The target was a bacterial YchJ-like middle NTF2-like domain-containing protein: MAGCYCGSGVAYESCCGPIHEGAAKADTAEKLMRARYSAFGARKAEFLHQSLHPDHRHDHDIEATRRWAENAEWLGLQIVDVQGGGEADEEGSVEFIATYKEGGMVRPHHEISRFLKQDGDWYFVDGQLVVPKTEKRHQPKVGRNDPCPCGSGKKYKKCCGV

The starting binder was a nanobody (VHH) of 124 residues: QVQLQESGGGLVQAGGSLRLSCAASGRTSSILMIGWFRQAPGKEREFVATVSVVLRSYVYADFVKGRFTLSRDNAKNMVYLQMNSLKPEDTAVYYCGAALENTSDLSPSQYDYWGQGTQVTVSS

A model of the two together, with the target as the first chain:
């Protein structure tokens, strides 16, 4: 049996499934993040709605979320970093990369998500999209007598060009 | 089809504030990214701020962080850009842009619909 969508290695029915059905709670921010990712794969748009912090739930388009979850193939989740969000904490953040396929293209989604605990329950608040910097495909050719791009103040031939 | 209409531009003194509005209409439930870009004369359109509607993931260009705030009123299909501490370098036509795909590529080519733009002029 394949593991849960969230990549825990545990069957869905013993991992995120009970959380989606309301039989269990995510007791950490990371567990909630994993459950939210799994909800896209398992098509649980109501869970995505209900796990939003109450102050932000009214601004959620559940039908757009459902449509997007259904139109994409959810390929994996990588947790990059976790700050706070433990059982005893009141807030936390989770940095992750979700990989999905849409329109024939495999895409990463890299985000730092913010979570708050309210009345003993964890909620997602918002995220900061992590945008890769554009790689410089074209770089000016550095002449041997030009200032070195490393910032040393030396000519290129006397610094990085040796 | 999605239609976007900006408003709220104008002439303002340096250090002043403006609030831009973008009204979205049509098939607005198909929008997955919405935000603001700007274009100064002789320059390419550049990213200012955007949000993934379904993920609530926000991002701002480095040059505007702390001065501009993106917000939404989903019930009214409105997106706002509150611009504070304006500088002459902020002078540009500001465009509301919407994309039908979630993407971390913030180039204008990833956005499918555009408004007509609203002029912001910041005098010294």
């Amino acid at each position: 049996m394949a593991g849960c969508y969230c990549g825990s290695g545990v069957a869905y029915e013993s991992c995120c499934g009970p959380i989606h059905e309301g039989a269990a709670k995510a007791d950490t921010a990371e567990k909630l993040m994993r459950a939210r990712y799994s909800a896209f794969g398992a098509r649980k748009a109501e869970f995505l709605h209900q796990s939003l912090h109450p102050d932000h739930r009214h601004d959620h388009d559940i039908e757009a979320t459902r449509r997007w979850a259904e139109n994409a193939e959810w390929l994996g989740l990588q947790i990059v970093d976790v700050q706070g969000g433990g059982e005893a904490d009141e807030e936390g953040s989770v940095e992750f990369i979700a990989t999905y396929k849409e329109g024939g293209m495999v895409r990463p989604h890299h985000e730092i998500s913010r979570f708050l605990k309210q009345d003993g329950d964890w909620y997602f608040v918002d995220g900061q999209l992590v945008v890769p910097k554009t790689e410089k495909r074209h770089q000016p050719k550095v002449g041997r007598n030009d200032p070195c791009p490393c910032g040393s103040g030396k000519k290129y031939k006397k610094c990085c060009g040796v | 089809q999605v239609q976007l209409q900006e408003s709220g531009g104008g002439l303002v003194q340096a250090g002043g504030s403006l609030r831009l509005s973008c009204a979205a209409s049509g098939r607005t439930s198909s929008i997955l990214m919405i935000g603001w870009f700007r274009q100064a004369p002789g320059k390419e359109r550049e990213f200012v701020a955007t949000v993934s509607v379904v993920l609530r993931s926000y991002v701002y260009a480095d040059f505007v962080k702390g001065r501009f705030t993106l917000s939404r009123d989903n019930a009214k299909n409105m997106v706002y850009l509150q611009m504070n501490s304006l500088k002459p370098e902020d002078t540009a036509v500001y465009y509301c842009g919407a994309a039908l795909e979630n993407t971390s590529d913030l180039s204008p080519s990833q956005y499918d619909y555009w408004g007509q733009g609203t002029q912001v002029t910041v005098s010294s």

The site spanned helices, strands and loops of the target, and the nanobody reached it mainly through CDR2. Binder Val54 and Leu55 lay against a patch that included target Phe40, Trp68 and His109. Binder Arg56 formed a salt bridge with target Asp59, and its backbone, with that of Tyr58, paired with the target strand at Gly127 and Leu129. CDR1 met the helix bearing target Arg67, while CDR3 reached target Trp68, Tyr100, Arg107, Leu129 and Val131.

All structures and binding effects were computed rather than measured, and may be mistaken. Each mutant was built on and compared with the template, meaning the best design up to that point. Residue numbers run sequentially along each chain and follow no antibody scheme.

## Mutant 1: L55K and N102L

Binder Leu55 in CDR2 rested against target Phe40, Trp68 and His109. Binder Asn102 in CDR3 also touched Trp68, and its backbone hydrogen-bonded to target Tyr100. With the changes L55K and N102L together, predicted affinity fell sharply.

Lys55 kept the same neighbours, while Leu102 stayed on Trp68 but lost the bond to Tyr100. Placing a charged amine among those rings probably cost favorable interactions with water, although the blame could not be divided between the changes.

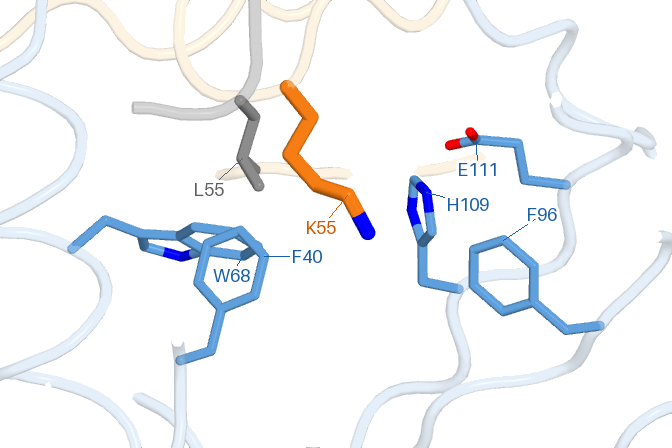
L55K beside target Phe40, Trp68 and His109, with the old side chain in gray, the new one in orange and target residues in blue. In every panel, a dashed line is a polar contact in that particular model; only those that persist from model to model count as bonds in the text.

## Mutant 2: L55N

L55N changed only the leucine that met target Phe40, Trp68 and His109, substituting a polar side chain of similar size. The mutant scored below the template.

Asn55 hydrogen-bonded to His109 but no longer lay against Phe40 or Trp68. The new bond apparently did not repay the loss of nonpolar contact, which suggested that this aromatic patch preferred a hydrophobic partner.

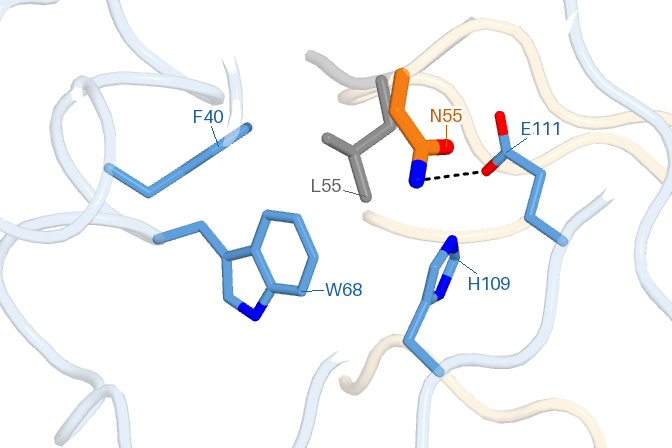
L55N with target Phe40, Trp68, His109 and Glu111.

## Mutant 3: S30Y and Q110R

S30Y and Q110R altered the margins of the interface, where binder Ser30 in CDR1 only grazed target Arg67 and binder Gln110 in CDR3 just reached target Arg107. The pair outperformed the template in silico, and both changes were carried forward.

Tyr30 lay against Arg67, a pairing that suits an aromatic ring and a flat, cationic guanidinium group. Arg110 sat near the like charge of Arg107, which would ordinarily be unfavorable. The tyrosine was thus the more plausible source of the gain, but neither change was tested alone.

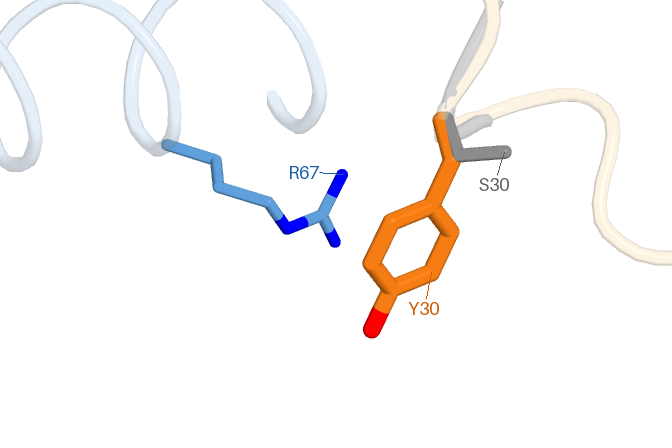
S30Y next to target Arg67.

## Mutant 4: S57T

In the new template, binder Ser57 in CDR2 hydrogen-bonded to target His109 and Glu111. S57T kept the hydroxyl and added a methyl group. This change was expected to hurt binding.

Thr57 pressed against target His109, Glu111 and Gly127 without making the serine's hydrogen bonds. A branched side chain may have fitted poorly so close to the paired backbones.

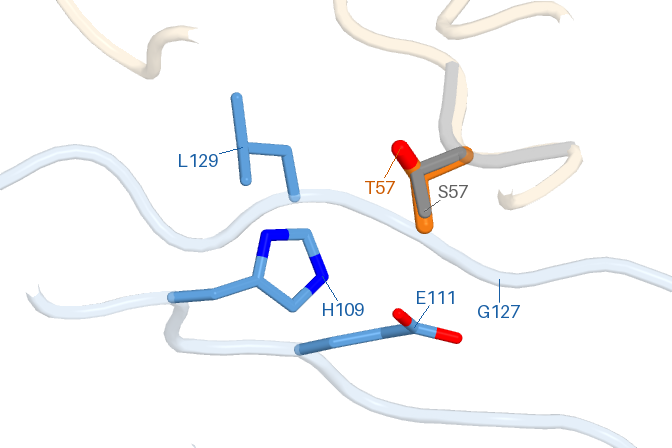
S57T among target His109, Glu111, Gly127 and Leu129, with the old binder laid onto the new pose.

## Mutant 5: R56M and S104G

R56M replaced a well-connected CDR2 residue. Besides its salt bridge to target Asp59, Arg56 hydrogen-bonded to target His56 and the Val125 backbone, and lay along Phe124 and Asp126. S104G removed a CDR3 side chain that merely brushed target Pro108, Leu129 and Val131. The mutant was expected to be a weaker binder.

The pose shifted. Met56 kept the backbone bond to target Gly127 and touched Asp59 and His60, but the polar links of the arginine side chain were gone. Their loss was the likelier cause, though a more flexible Gly104 could have contributed.

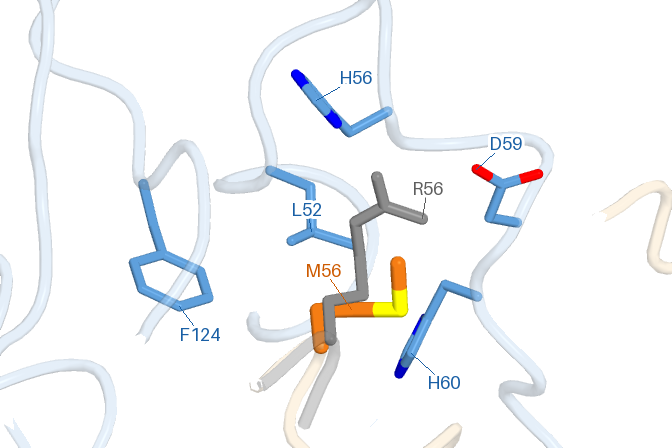
R56M near target His56, Asp59, His60 and Phe124, with the old binder laid onto the new pose.

## Mutant 6: S57T and T103K

S57T again replaced the serine bonded to target His109 and Glu111, this time alongside T103K in CDR3, where Thr103 made only glancing contact with target Arg107 and Leu129. The combination scored far below the template.

Thr57 again lacked the hydrogen bonds, and Lys103 brought a positive charge up against Arg107. Because S57T alone had a milder predicted cost, the lysine seemed to add a penalty of its own, probably through repulsion.

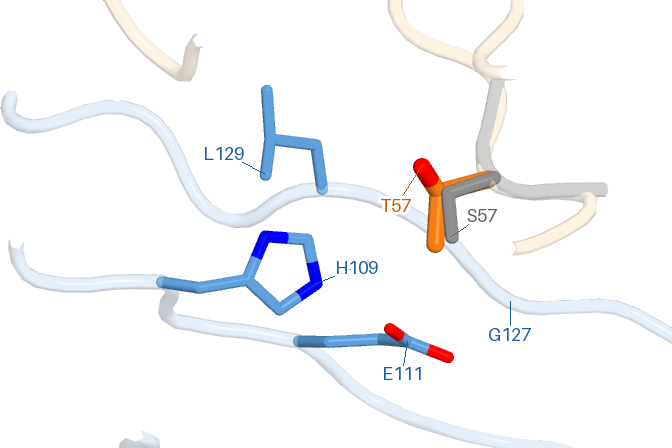
S57T with target His109, Glu111, Gly127 and Leu129, the old binder superimposed on the new pose.

## Mutant 7: S57A

S57A removed the hydroxyl through which binder Ser57 bonded to target His109 and Glu111. Predicted affinity rose, and this mutant became the template.

Ala57 nestled against target Glu111 and Leu129. The serine's hydrogen bonds were evidently dispensable, perhaps because they scarcely repaid the cost of taking a hydroxyl out of water. Threonine and alanine had both lost those bonds, so size or shape was the better explanation for their opposite outcomes.

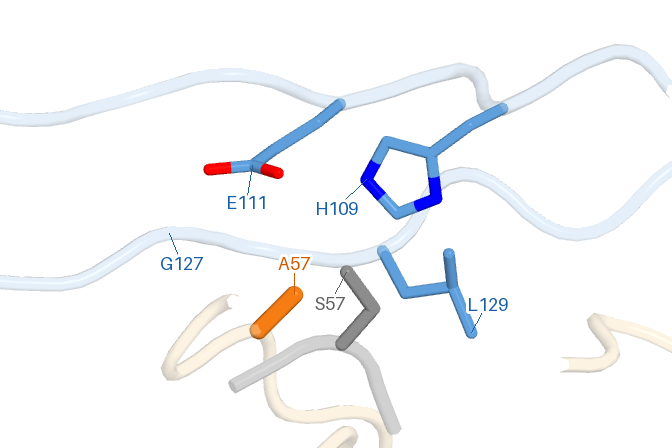
S57A beside target His109, Glu111, Gly127 and Leu129.

## Mutant 8: L32M

Binder Leu32 in CDR1 leaned on target Trp68, and L32M put a longer, unbranched side chain in its place. The mutant scored about level with the template, so leucine stayed.

Met32 touched the same tryptophan. Either hydrophobic residue appeared able to supply this contact.

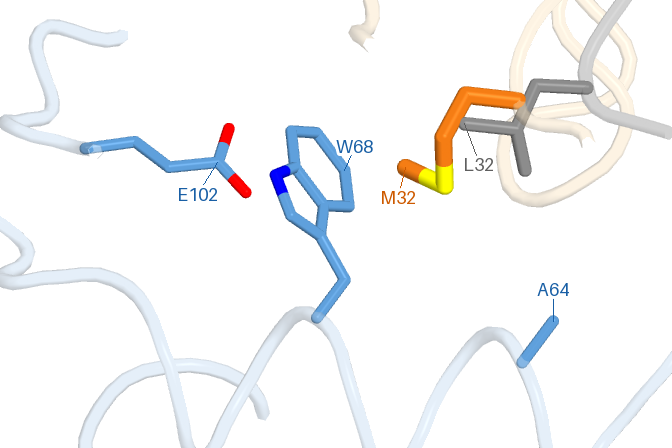
L32M with target Ala64, Trp68 and Glu102.

## Mutant 9: L106F

L106F enlarged the CDR3 leucine that sat against target Val131. The mutant underperformed the template in silico.

Phe106 kept that contact and also reached target Leu129, so the contacts alone did not explain the decline. The rigid ring may simply have matched this surface less well.

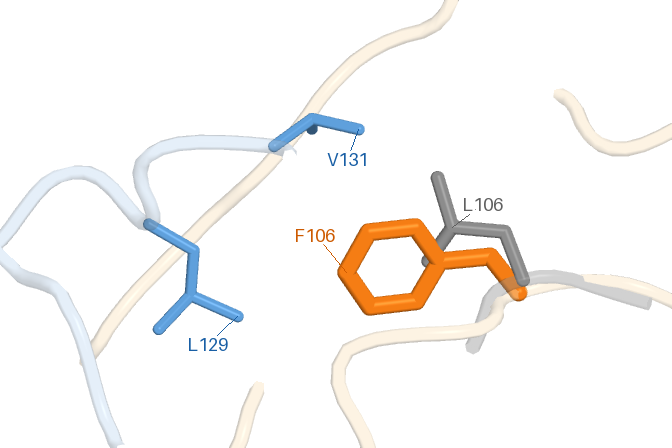
L106F near target Leu129 and Val131.

## Mutant 10: S104W

Binder Ser104 now skimmed target Leu129, Val131 and Pro132, and S104W placed a bulky indole there. Predicted affinity fell steeply.

Trp104 touched target Pro108, His109, Leu129 and Pro132 and hydrogen-bonded to the Pro108 backbone. These additions gave no obvious reason for the loss, although fitting so large a group might have strained CDR3.

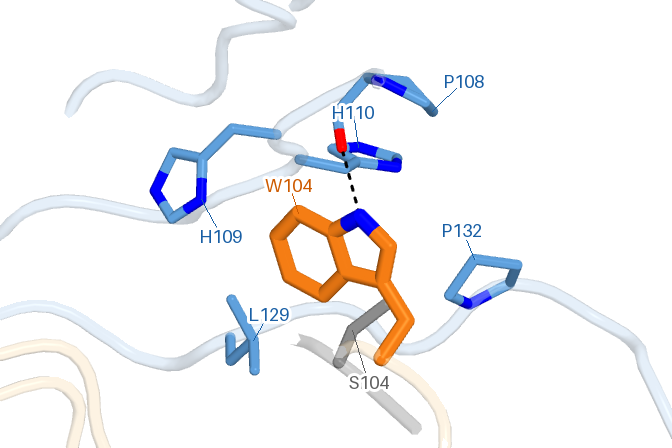
S104W among target Pro108, His109, His110, Leu129 and Pro132.

## Mutant 11: D112N

D112N neutralized binder Asp112 in CDR3, which had only a faint contact with target Lys157. Predicted affinity was essentially unchanged, and the change was not kept.

Asn112 had no consistent partner on the target. Any attraction between the aspartate and that lysine had probably counted for little.

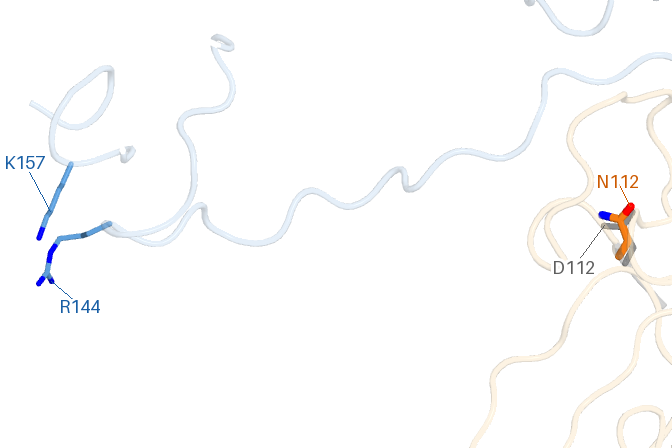
D112N with target Arg144 and Lys157.

## Mutant 12: L106Q

L106Q exchanged the leucine on target Val131 for a polar amide. This mutant was expected to bind more weakly than the template.

Gln106 made little contact with the valine, consistent with the loss of a useful hydrophobic interaction. Taken with L106F, the result suggested that both nonpolar character and leucine's shape mattered here.

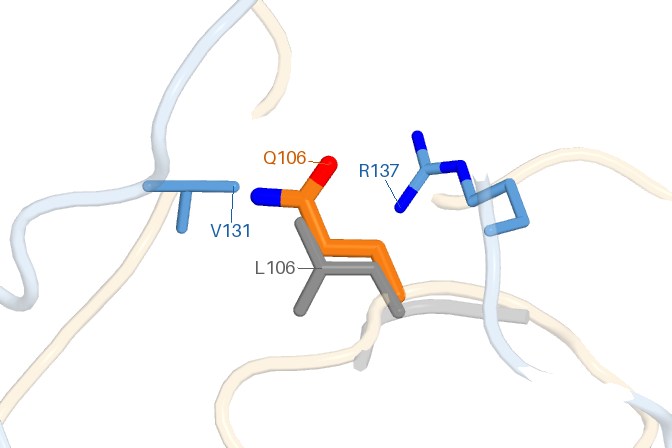
L106Q with target Val131 and Arg137.

## Mutant 13: A57R

Binder Ala57 fitted against target Glu111 and Leu129, and A57R introduced a long, positive side chain beside the glutamate. The mutant underperformed by a wide margin in silico.

Arg57 did form a salt bridge with Glu111, but the nanobody moved. New contacts arose at target His60 and Asp61, while binder Leu55 left target His109, and binder Arg56 lost its hydrogen bond to target His56 and its contact with Phe124. The arginine apparently made room for itself at its neighbours' expense, as expected of a cramped position.

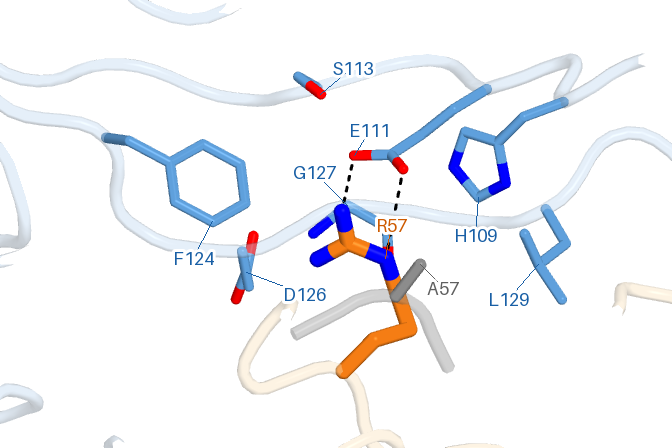
A57R amid target His109, Glu111, Phe124, Asp126 and Leu129.

## Mutant 14: S104A

S104A took the hydroxyl from the serine lying loosely beside target Leu129, Val131 and Pro132. The change was expected neither to help nor to hurt, and the template was retained.

Ala104 made similarly light contact with those residues and with target Val130. The hydroxyl seemed unimportant, and the contrast with tryptophan pointed to a preference for small residues.

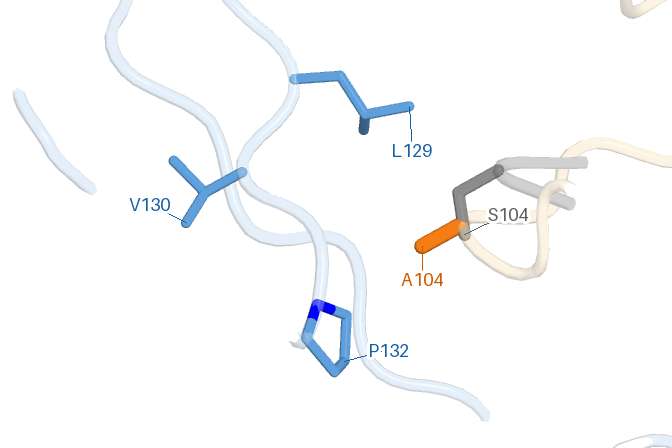
S104A beside target Leu129, Val130 and Pro132.

## Mutant 15: L55F

L55F put an aromatic ring where binder Leu55 met target Phe40, Trp68 and His109. The mutant scored above the template and replaced it.

Phe55 preserved the leucine's contacts and extended to target Trp74. Nearby, binder Val54 gained contact with target Phe40, and binder Asn102 gained a hydrogen bond to target His109. The ring probably filled the aromatic pocket more completely, a reading that also fitted the poorer predictions for the asparagine and lysine mutants.

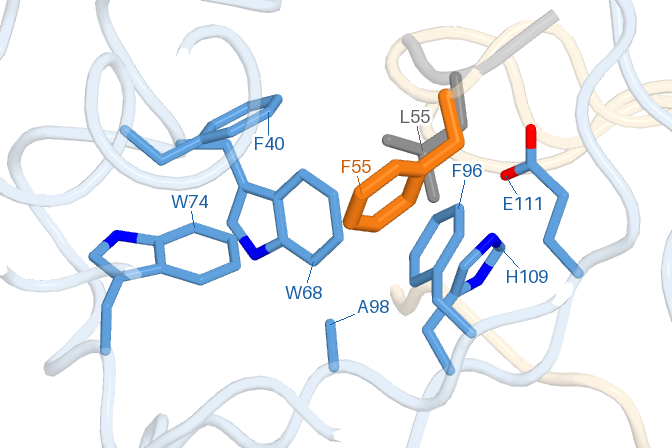
L55F among target Phe40, Trp68, Trp74, Phe96 and His109.

## Mutant 16: E101T and S109N

E101T and S109N both lay in CDR3, where Glu101 formed a salt bridge with target Arg107 and Ser109 had no lasting contact with the target. The mutant performed much like the template in silico, and neither change was adopted.

Thr101 touched Arg107 without a charge pair, and Asn109 remained unengaged. The salt bridge may have been worth little, or the new contact may have made up for it.

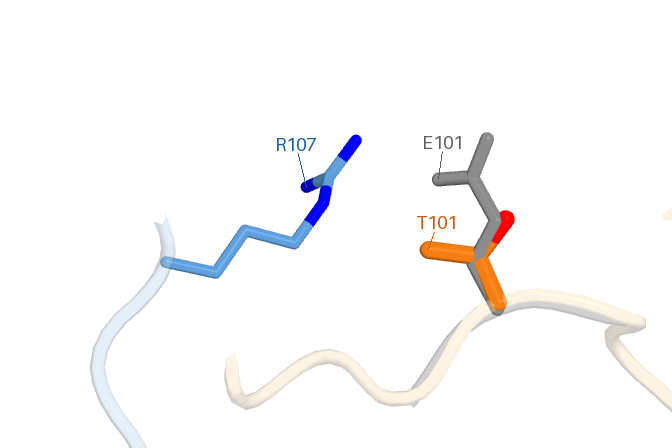
E101T next to target Arg107.

## The resulting design

The best design carried S30Y, L55F, S57A and Q110R: QVQLQESGGGLVQAGGSLRLSCAASGRTSYILMIGWFRQAPGKEREFVATVSVVFRAYVYADFVKGRFTLSRDNAKNMVYLQMNSLKPEDTAVYYCGAALENTSDLSPSRYDYWGQGTQVTVSS

It scored far above the starting nanobody, and its interface was predicted with confidence.

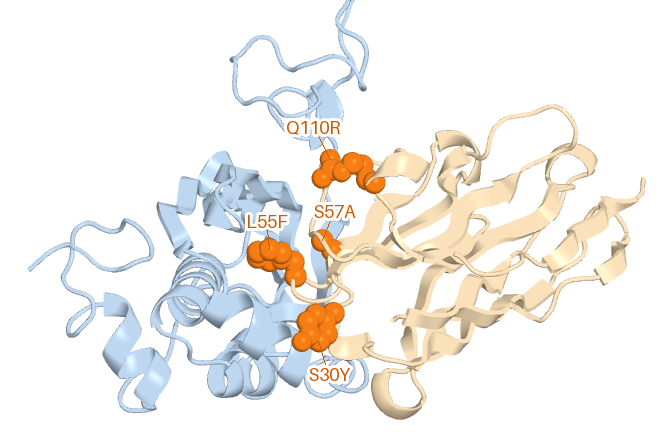
The whole final complex, with the target in pale blue, the binder in pale orange and the side chains that differ from the start as orange spheres.

The predictions favored an interface centred on CDR2, with the backbones of binder Arg56 and Tyr58 paired to target Gly127 and Leu129. Binder position 55 called for a hydrophobic side chain, best of all phenylalanine among those tried, facing target Phe40, Trp68, Trp74 and His109. Position 57 called for a very small one, preferably alanine. Arginine at 56, bridging to target Asp59, and tyrosine at 30, against target Arg67, also appeared favorable, although the evidence for each came from paired changes. In CDR3, the predictions preferred leucine at 106 and a small residue at 104, while the changes tried at binder positions 32, 101, 109 and 112 made little difference.

What the predictions disfavored in the binder was a polar side chain at 55 or 106, branching or bulk at 57, a large ring at 104 or 106, and probably a positive charge at 103, beside target Arg107.